# A nanobody against a Paenibacillus DUF5659 protein

The target was a DUF5659 domain-containing protein from Paenibacillus, possibly just one domain of it. Its binding site combined a helical face near the C-terminus with loop and strand residues near the N-terminus.

Target sequence: MFSENEFYYCYSMKLFKFLRMDRNISFICSGLHEKSMQKFWQFKRTEDLNKALLDFSQRHYESNKQ

Starting nanobody: QVQLQESGGGLVQAGGSLRLSCAASGITLRYYLLAWYRQTPGKQRERIAIIISDDTTKYVDSVKGRFTISRDDAKNTMYLQMNSLIPEDTAVYYCNLYGYDQYGLSEFWGRGTQVTVSS

Structure prediction before any mutation:
Amino acid sequence: MFSENEFYYCYSMKLFKFLRMDRNISFICSGLHEKSMQKFWQFKRTEDLNKALLDFSQRHYESNKQ
Amino acid sequence: QVQLQESGGGLVQAGGSLRLSCAASGITLRYYLLAWYRQTPGKQRERIAIIISDDTTKYVDSVKGRFTISRDDAKNTMYLQMNSLIPEDTAVYYCNLYGYDQYGLSEFWGRGTQVTVSS
């Protein structure tokens, strides 16, 4: 298995909009998962991406775990 | 498969210290919010420490100044240093991961480790 941890595959439209619109992070490509047929967007795992994912996770955590 | 294994629990005298570890496999800790929870019988599980998105650590009042959450990304392990233990700290302690991964929003729990503080 080569560098599979170098990418993040986003399947959530809400998360995708956050990454693109709020954090201005570009994706590499998009496609359909061969088994589920769900749309995904492929991102490179950069520090900016990891931070954005954590920020989004924290927003969700605060809303759900008060 | 994702596995979280706590260790470092046990019996300790009041005033003593323990260091809990949570080693992860099949999952990369640095991509998640990291927390320790504890539970006594008959009560709900309580989050006592968390590392949030900007690496700020937060604690409930009952453990502030005594407990320190930390992580070692190279070892893919997080820790809870527990100092100045009191009998009220007796509980099962759980590590917790929360965040977005390839399957969307996910939460993972360890099996728990017993900490018993004798007077």

Every structure and outcome here was computed, and none was measured. Numbering runs sequentially along each chain, rather than by an antibody scheme.

Initially, the binder's first loop, CDR1, placed Arg30 against target Glu47 and Leu33 against target Ser57, Gln58 and Tyr61. CDR2 reached target Leu54, Asp55, Gln58 and Tyr61, while CDR3 set Tyr98 and Tyr100 along target Phe56 to Asn64. Each trial changed the parent sequence, meaning the best binder so far.

## The loops along the target helix

Trial 1 changed tyrosine 31 to leucine (CDR1), isoleucine 52 to asparagine (CDR2) and tyrosine 100 to histidine (CDR3). With these in place, the target was predicted to be engaged about as well as by the parent sequence, which was retained. Leu31 traded target Arg45 for Glu4, and Asn52 added a hydrogen bond to target Gln58. His100 lost target Leu15 but still lay against Phe56 and Ser57. Gains and losses may have cancelled.

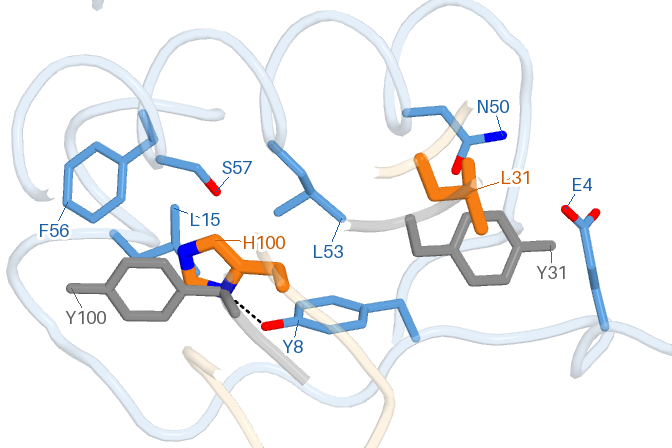
Tyrosine 100 to histidine and tyrosine 31 to leucine near target Glu4, Asn50 and Phe56, with old side chains gray, new ones orange and target residues blue. Each close-up shows one of several predicted models, with close polar atoms joined by dashes; only those that persist from model to model count as bonds in the text.

Trial 2 modified the binder through isoleucine 50 to valine and serine 53 to lysine (CDR2), with tyrosine 98 to threonine (CDR3), and predicted affinity fell sharply. No reliable pose emerged. Ile50 and Tyr98 had rested on target Tyr61, and Ser53 had hydrogen-bonded to target Asp55 and Gln58. Shorter side chains may have uncovered the ring, and lysine may have crowded the helix.

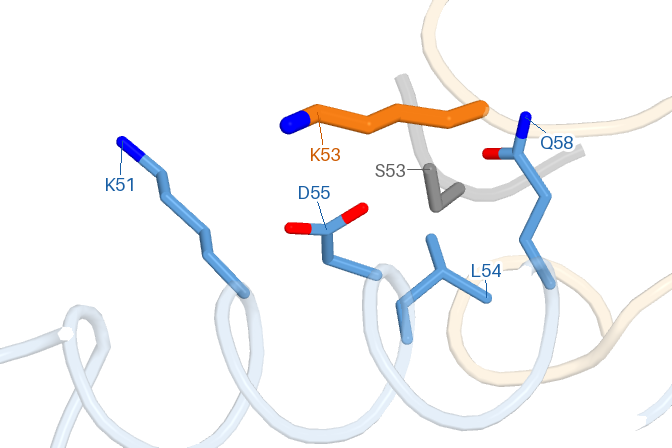
Serine 53 to lysine beside target Leu54, Asp55 and Gln58.

Trial 3 combined arginine 30 to glutamate, isoleucine 50 to valine and tyrosine 98 to asparagine. Versus the parent sequence, this was probably a much weaker binder, and its placement was uncertain. Glutamate put a negative charge where arginine had paired with target Glu47. Asparagine probably could not match Tyr98's reach to target His60 and Asn64.

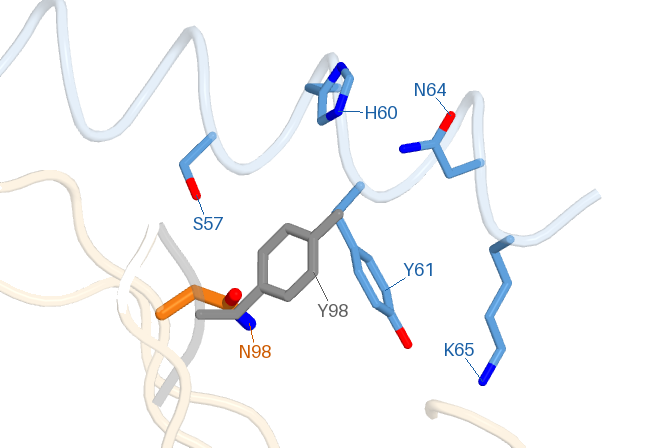
Tyrosine 98 to asparagine near target His60, Tyr61 and Asn64.

## CDR1, the N-terminal loop and neighbouring contacts

Trial 4 changed threonine 28 to tyrosine and tyrosine 31 to glutamine (CDR1), with isoleucine 52 to asparagine. Predicted affinity went up, and this became the parent sequence. Thr28 had lacked a stable contact, whereas Tyr28 lay across target Phe2, Ser3 and Glu4 and hydrogen-bonded to that loop's backbone. Gln31 exchanged packing on target Arg45 and Asn50 for a hydrogen bond to Glu4, and Asn52 bonded to target Gln58. The new grip on the N-terminal loop plausibly helped, though no change was tested alone.

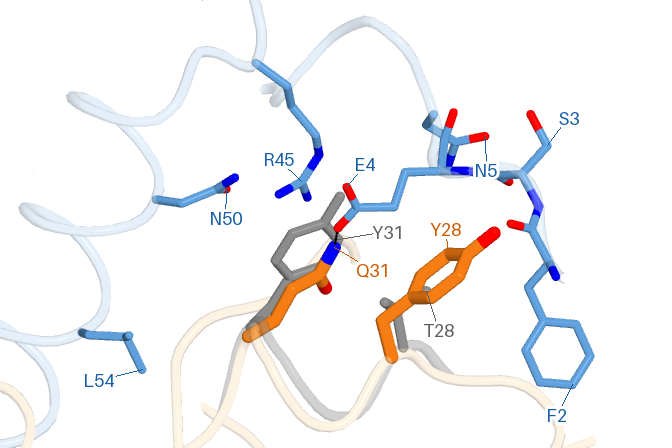
Tyrosine 31 to glutamine and threonine 28 to tyrosine near target Phe2, Ser3, Glu4 and Asn50.

In trial 5, upon changing alanine 35 to proline (CDR1) and lysine 58 to arginine (CDR2), the complex was predicted to form about as readily, so neither was kept. Proline pressed on target Tyr61, which alanine had only grazed, but binder Tyr100 lost target Leu15. Binder position 58 had no lasting contact either way.

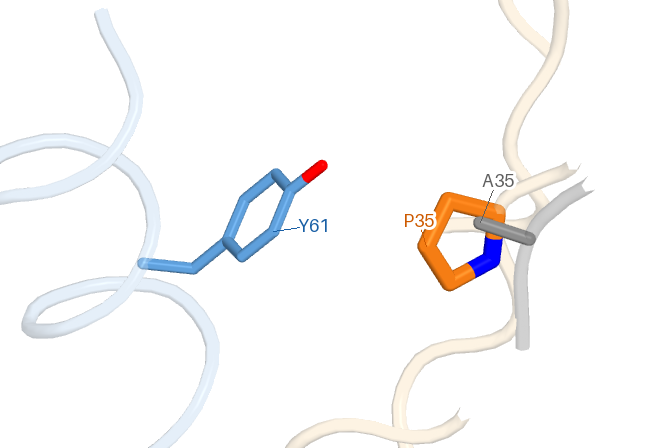
Alanine 35 to proline beside target Tyr61.

The trial 6 sequence, containing glycine 26 to glutamate and tyrosine 28 to lysine (CDR1) with serine 53 to isoleucine, was predicted to bind far more loosely. Its pose was unresolved. Gly26 had only brushed target Phe2, but lysine removed the ring covering that loop. Branched isoleucine may also have been too bulky beside target Leu54 and Asp55.

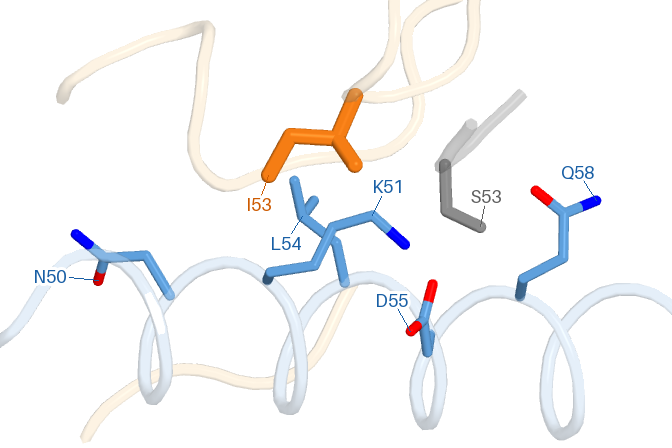
Serine 53 to isoleucine, overlaid on the earlier design's pose, near target Leu54, Asp55 and Gln58.

## CDR2 and CDR3 around Gln58 and Ser57

Trial 7 changed asparagine 52 to glycine, serine 53 to alanine and, in CDR3, aspartate 101 to leucine. The target was predicted to be engaged far worse than by the parent sequence, with no dependable pose. The changes removed side-chain hydrogen bonds to target Gln58 and Asp55, and glycine may have loosened CDR2. Asp101 had scarcely touched target Tyr8. The responsible change could not be singled out.

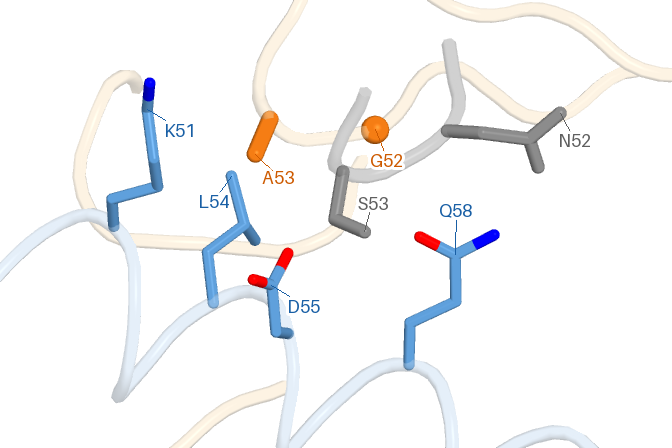
Serine 53 to alanine and asparagine 52 to glycine near target Leu54, Asp55 and Gln58.

Trial 8 modified CDR3 through tyrosine 98 to alanine, glycine 99 to aspartate and tyrosine 100 to phenylalanine, and predicted affinity dropped steeply. The binder could not be placed with confidence. Phenylalanine preserved a ring, and Gly99 had only skimmed target Ser57. Alanine, however, removed the side chain spanning target His60, Tyr61 and Asn64, a plausible cause.

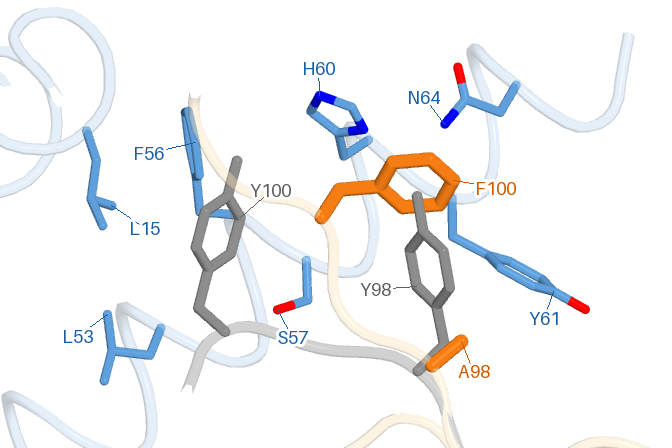
Tyrosine 100 to phenylalanine and tyrosine 98 to alanine, overlaid on the earlier design's pose, near target Phe56, His60 and Tyr61.

Trial 9 combined arginine 30 to histidine, asparagine 52 to threonine and tyrosine 100 to threonine. Versus the parent sequence, this was probably the weaker binder. His30 lost arginine's salt bridges to target Glu4 and Glu47, Thr52 hardly reached target Gln58, and binder Tyr28 left target Phe2. Thr100 found target Leu53 and binder Gln102 found target Tyr11, apparently without compensating.

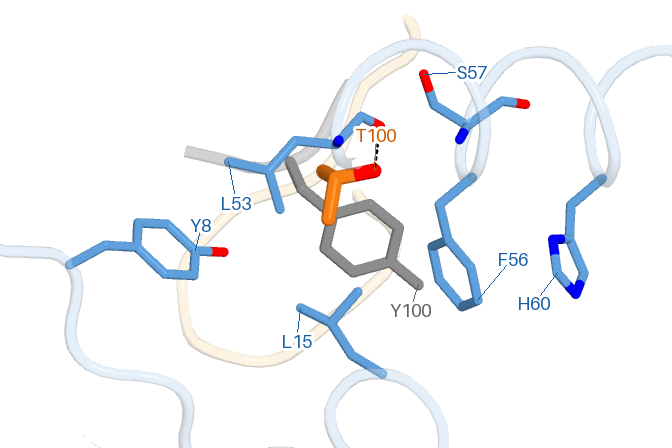
Tyrosine 100 to threonine near target Leu15, Leu53, Phe56 and Ser57.

Trial 10 changed serine 53 to alanine and glycine 99 to arginine. Affinity was predicted to rise, and both were carried forward. Ala53 gave up the hydrogen bond to target Asp55 but nestled against Leu54, Asp55 and Gln58, keeping its backbone bond to Gln58. Arg99, like glycine, only skimmed target Ser57. Elsewhere, binder Gln102 gained hydrogen bonds to target Tyr8 and Tyr9, and the Arg30 backbone bonded to target Asn50, while binder Tyr100 and Leu105 shed some packing. The benefit may have come from this resettling. Alanine at 53 was evidently tolerable, so trial 7's loss probably involved its other changes.

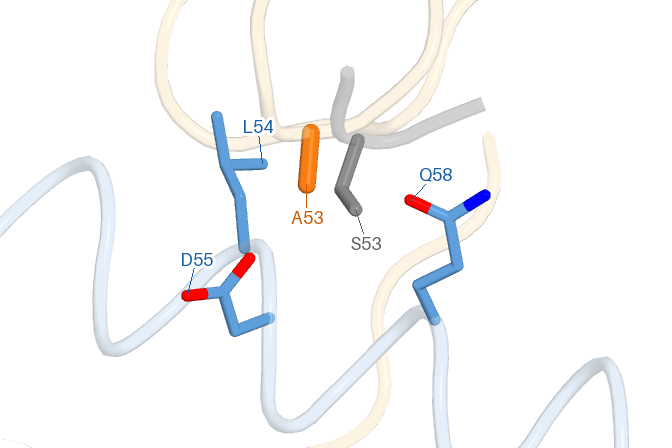
Serine 53 to alanine beside target Leu54, Asp55 and Gln58.

In trial 11, upon changing tyrosine 32 to phenylalanine (CDR1), asparagine 52 to phenylalanine and aspartate 54 to glycine (CDR2), the complex was predicted to form more readily. This became the parent sequence. Phe52 gave up the hydrogen bond to target Gln58 but packed against both Gln58 and Tyr61, while Ala53 lost its packing on Gln58. Binder positions 32 and 54 remained marginal, near target Leu54 and Lys51 respectively. The broader aromatic contact was a likely, though unisolated, explanation.

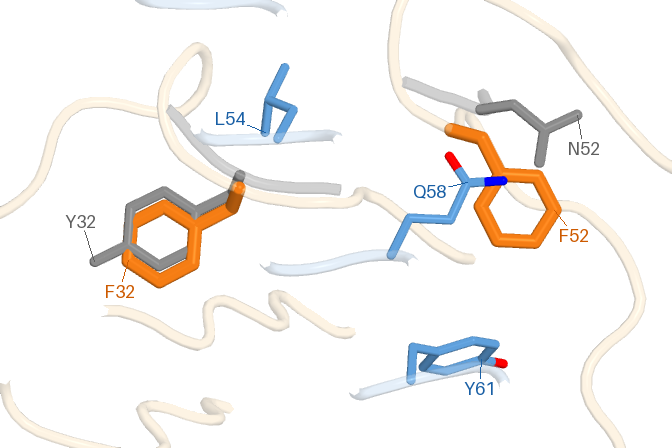
Asparagine 52 to phenylalanine and tyrosine 32 to phenylalanine near target Leu54, Gln58 and Tyr61.

The trial 12 sequence, containing isoleucine 50 to valine, glycine 54 to phenylalanine and tyrosine 100 to arginine, was predicted to bind more loosely. Val50 still met target Tyr61, and Phe54 added packing on target Lys51 and Asp55. Arg100 kept the backbone bond to target Ser57 but lost the ring's contacts with Phe56 and His60. Framework Arg47 and CDR3 Tyr98 exchanged their hydrogen bonds to target Tyr61 and His60 for partners further along the chain. The lost aromatic packing may have outweighed the additions.

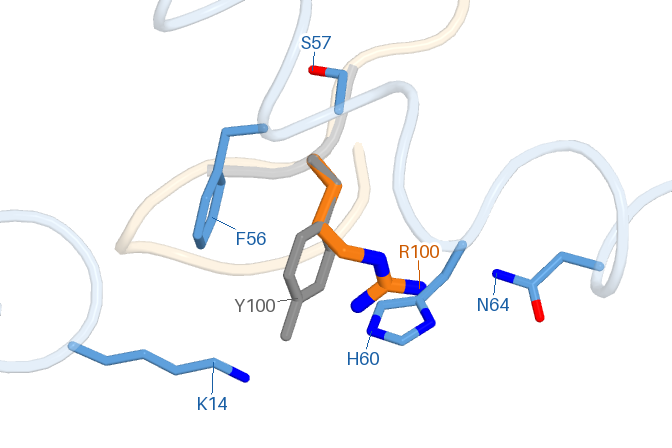
Tyrosine 100 to arginine near target Phe56, Ser57 and His60.

## The acidic patch and the Tyr61 ring

Trial 13 changed tyrosine 28 to threonine, tyrosine 98 to lysine and aspartate 101 to leucine. With these in place, the target was predicted to be engaged far worse. Thr28 only grazed target Glu4, abandoning Phe2 and Ser3. Lys98 still touched target Tyr61 but lost the hydrogen bond to His60, and binder Ile50 and Phe52 slipped off Tyr61. Leu101's new contact with target Leu53 apparently could not offset losses at both ends of the site.

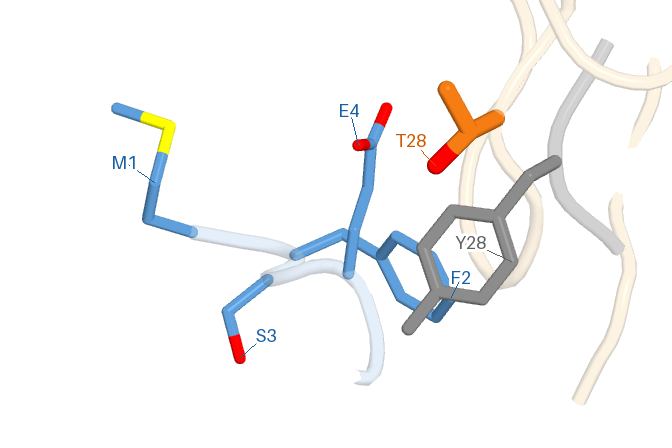
Tyrosine 28 to threonine beside target Phe2, Ser3 and Glu4.

Trial 14 modified CDR1 through arginine 30 to glycine and leucine 33 to glycine, and predicted affinity fell heavily. No trustworthy pose remained. Glycine could supply neither the charge pairing with target Glu4 and Glu47 nor the packing on target Ser57, Gln58 and Tyr61, and it may have made the loop floppier.

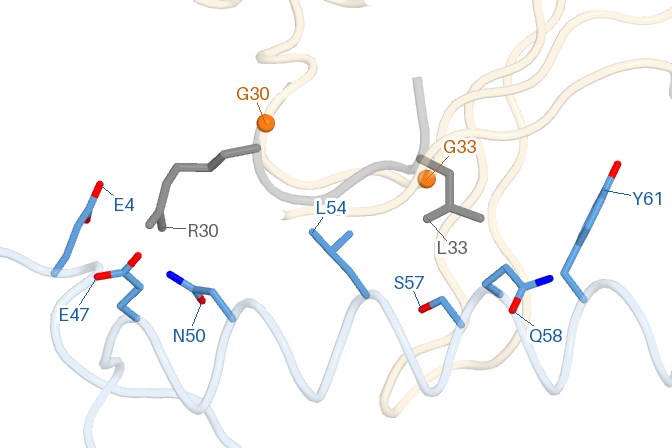
Arginine 30 to glycine and leucine 33 to glycine near target Glu4, Glu47, Gln58 and Tyr61.

Trial 15 combined arginine 30 to serine, phenylalanine 32 to tyrosine and tyrosine 100 to threonine. Versus the parent sequence, this was probably much the weaker binder. Ser30 and Thr100 kept their backbone bonds to target Asn50 and Ser57, but lost the salt bridges and the packing on target Phe56, respectively. Tyr32 stayed peripheral. Backbone bonds seemed unable to make up for those side chains.

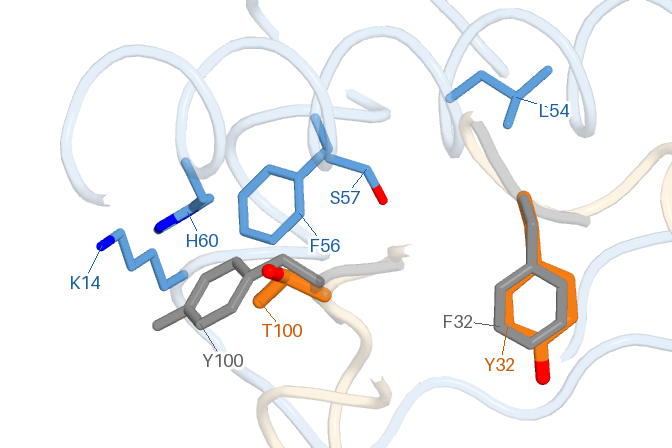
Tyrosine 100 to threonine and phenylalanine 32 to tyrosine near target Leu54, Phe56 and His60.

Trial 16 changed arginine 30 to serine, phenylalanine 32 to leucine and isoleucine 50 to tyrosine. Predicted affinity went far down, and the pose was indeterminate. Serine again removed the charge facing target Glu4 and Glu47, and tyrosine may have crowded target Tyr61. Phe32 had made little contact, so any effect there was unexplained.

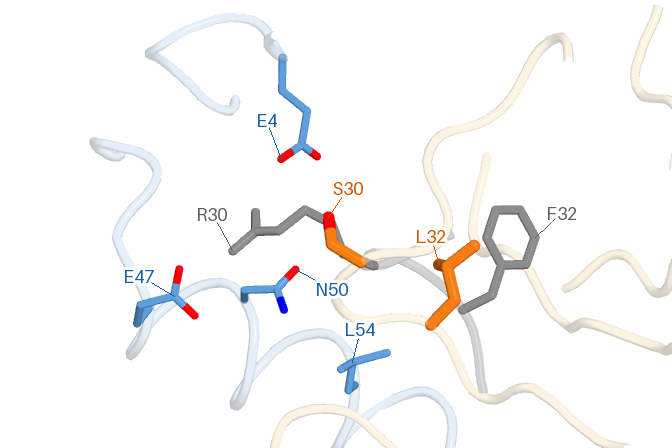
Arginine 30 to serine and phenylalanine 32 to leucine, overlaid on the earlier design's pose, near target Glu4, Glu47 and Leu54.

In trial 17, upon changing glycine 54 to proline and tyrosine 98 to threonine, the complex was predicted to form much less readily. Thr98 lost the hydrogen bond to target His60 and scarcely reached Tyr61. Pro54 lost glycine's faint contact with target Lys51, and binder Ala53 stopped packing on target Asp55. Both the missing ring and a distorted CDR2 could have contributed.

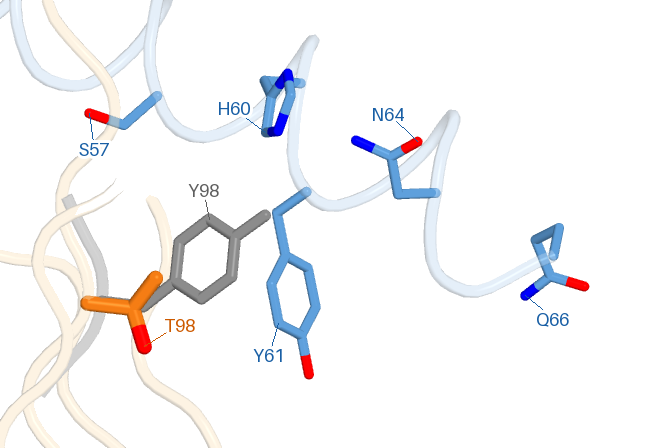
Tyrosine 98 to threonine near target His60 and Tyr61.

## The CDR3 tip and the helical face

The trial 18 sequence, containing aspartate 101 to threonine and tyrosine 103 to phenylalanine in CDR3, was predicted to bind more loosely. Thr101 grazed target Tyr8 and Phe56 as aspartate had, and Phe103 lost a slight touch on target Tyr11. Binder Tyr98 and Glu107 even gained contact with target Lys65, so the contacts did not explain the decline.

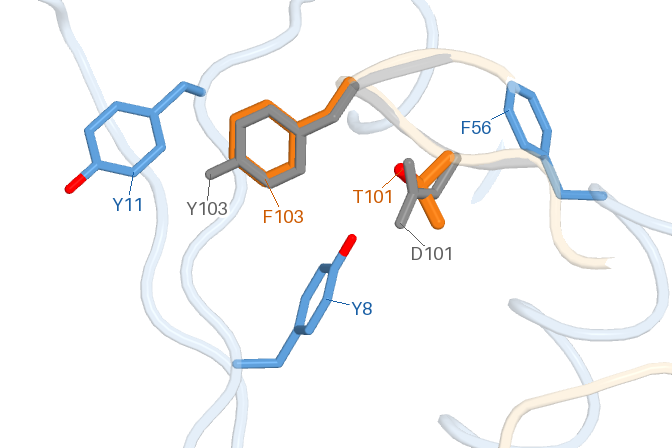
Aspartate 101 to threonine and tyrosine 103 to phenylalanine near target Tyr8, Tyr11 and Phe56.

Trial 19 changed leucine 33 to phenylalanine, glycine 54 to tyrosine and tyrosine 98 to leucine. The target was predicted to be engaged far worse, and no convincing pose was found. Phenylalanine may have overfilled Leu33's place against target Ser57, Gln58 and Tyr61, while Leu98 had no hydroxyl for target His60. Tyr54 added bulk where glycine had only brushed target Lys51.

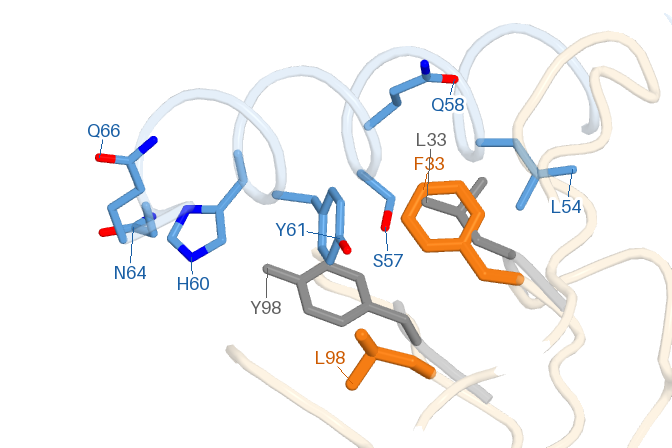
Leucine 33 to phenylalanine and tyrosine 98 to leucine near target Gln58, His60 and Tyr61.

## What this target wants from a binder

The best design came from trial 11 and included the changes from trials 4 and 10. It was predicted to bind far better than the starting nanobody, with a confidently modelled interface.

Final sequence: QVQLQESGGGLVQAGGSLRLSCAASGIYLRQFLLAWYRQTPGKQRERIAIIFAGDTTKYVDSVKGRFTISRDDAKNTMYLQMNSLIPEDTAVYYCNLYRYDQYGLSEFWGRGTQVTVSS

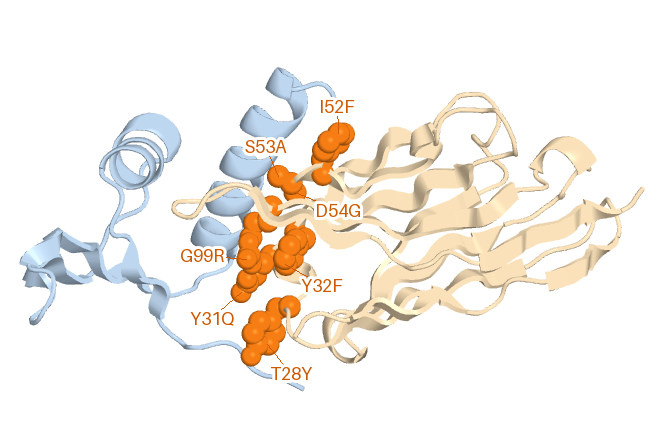
The whole final complex, with the target pale blue, the binder pale orange and side chains that differ from the start as orange spheres.

The predictions favored surrounding target Tyr61 with the binder's aliphatic Leu33 and Ile50, aromatic Phe52 and Tyr98, and framework Arg47. Tyr98 also offered a hydrogen bond to target His60. Along the helix, they favored a small residue at binder position 53 and a ring at 100 against target Phe56, where histidine appeared tolerable. Binder Gln102 extended the interface to target Tyr8 through Ser12.

At the target's N-terminal loop, the predictions favored a broad tyrosine at binder position 28, a hydrogen-bonding glutamine at 31, and a long, positive arginine at 30 bridging target Glu4 and Glu47.

They disfavored replacing binder Arg30 or Tyr98, since every such variant fared worse, as did those that removed the ring at 28, shrank or enlarged Leu33, or put bulk at 53. Because changes always came in groups, these preferences remained inferences about individual positions.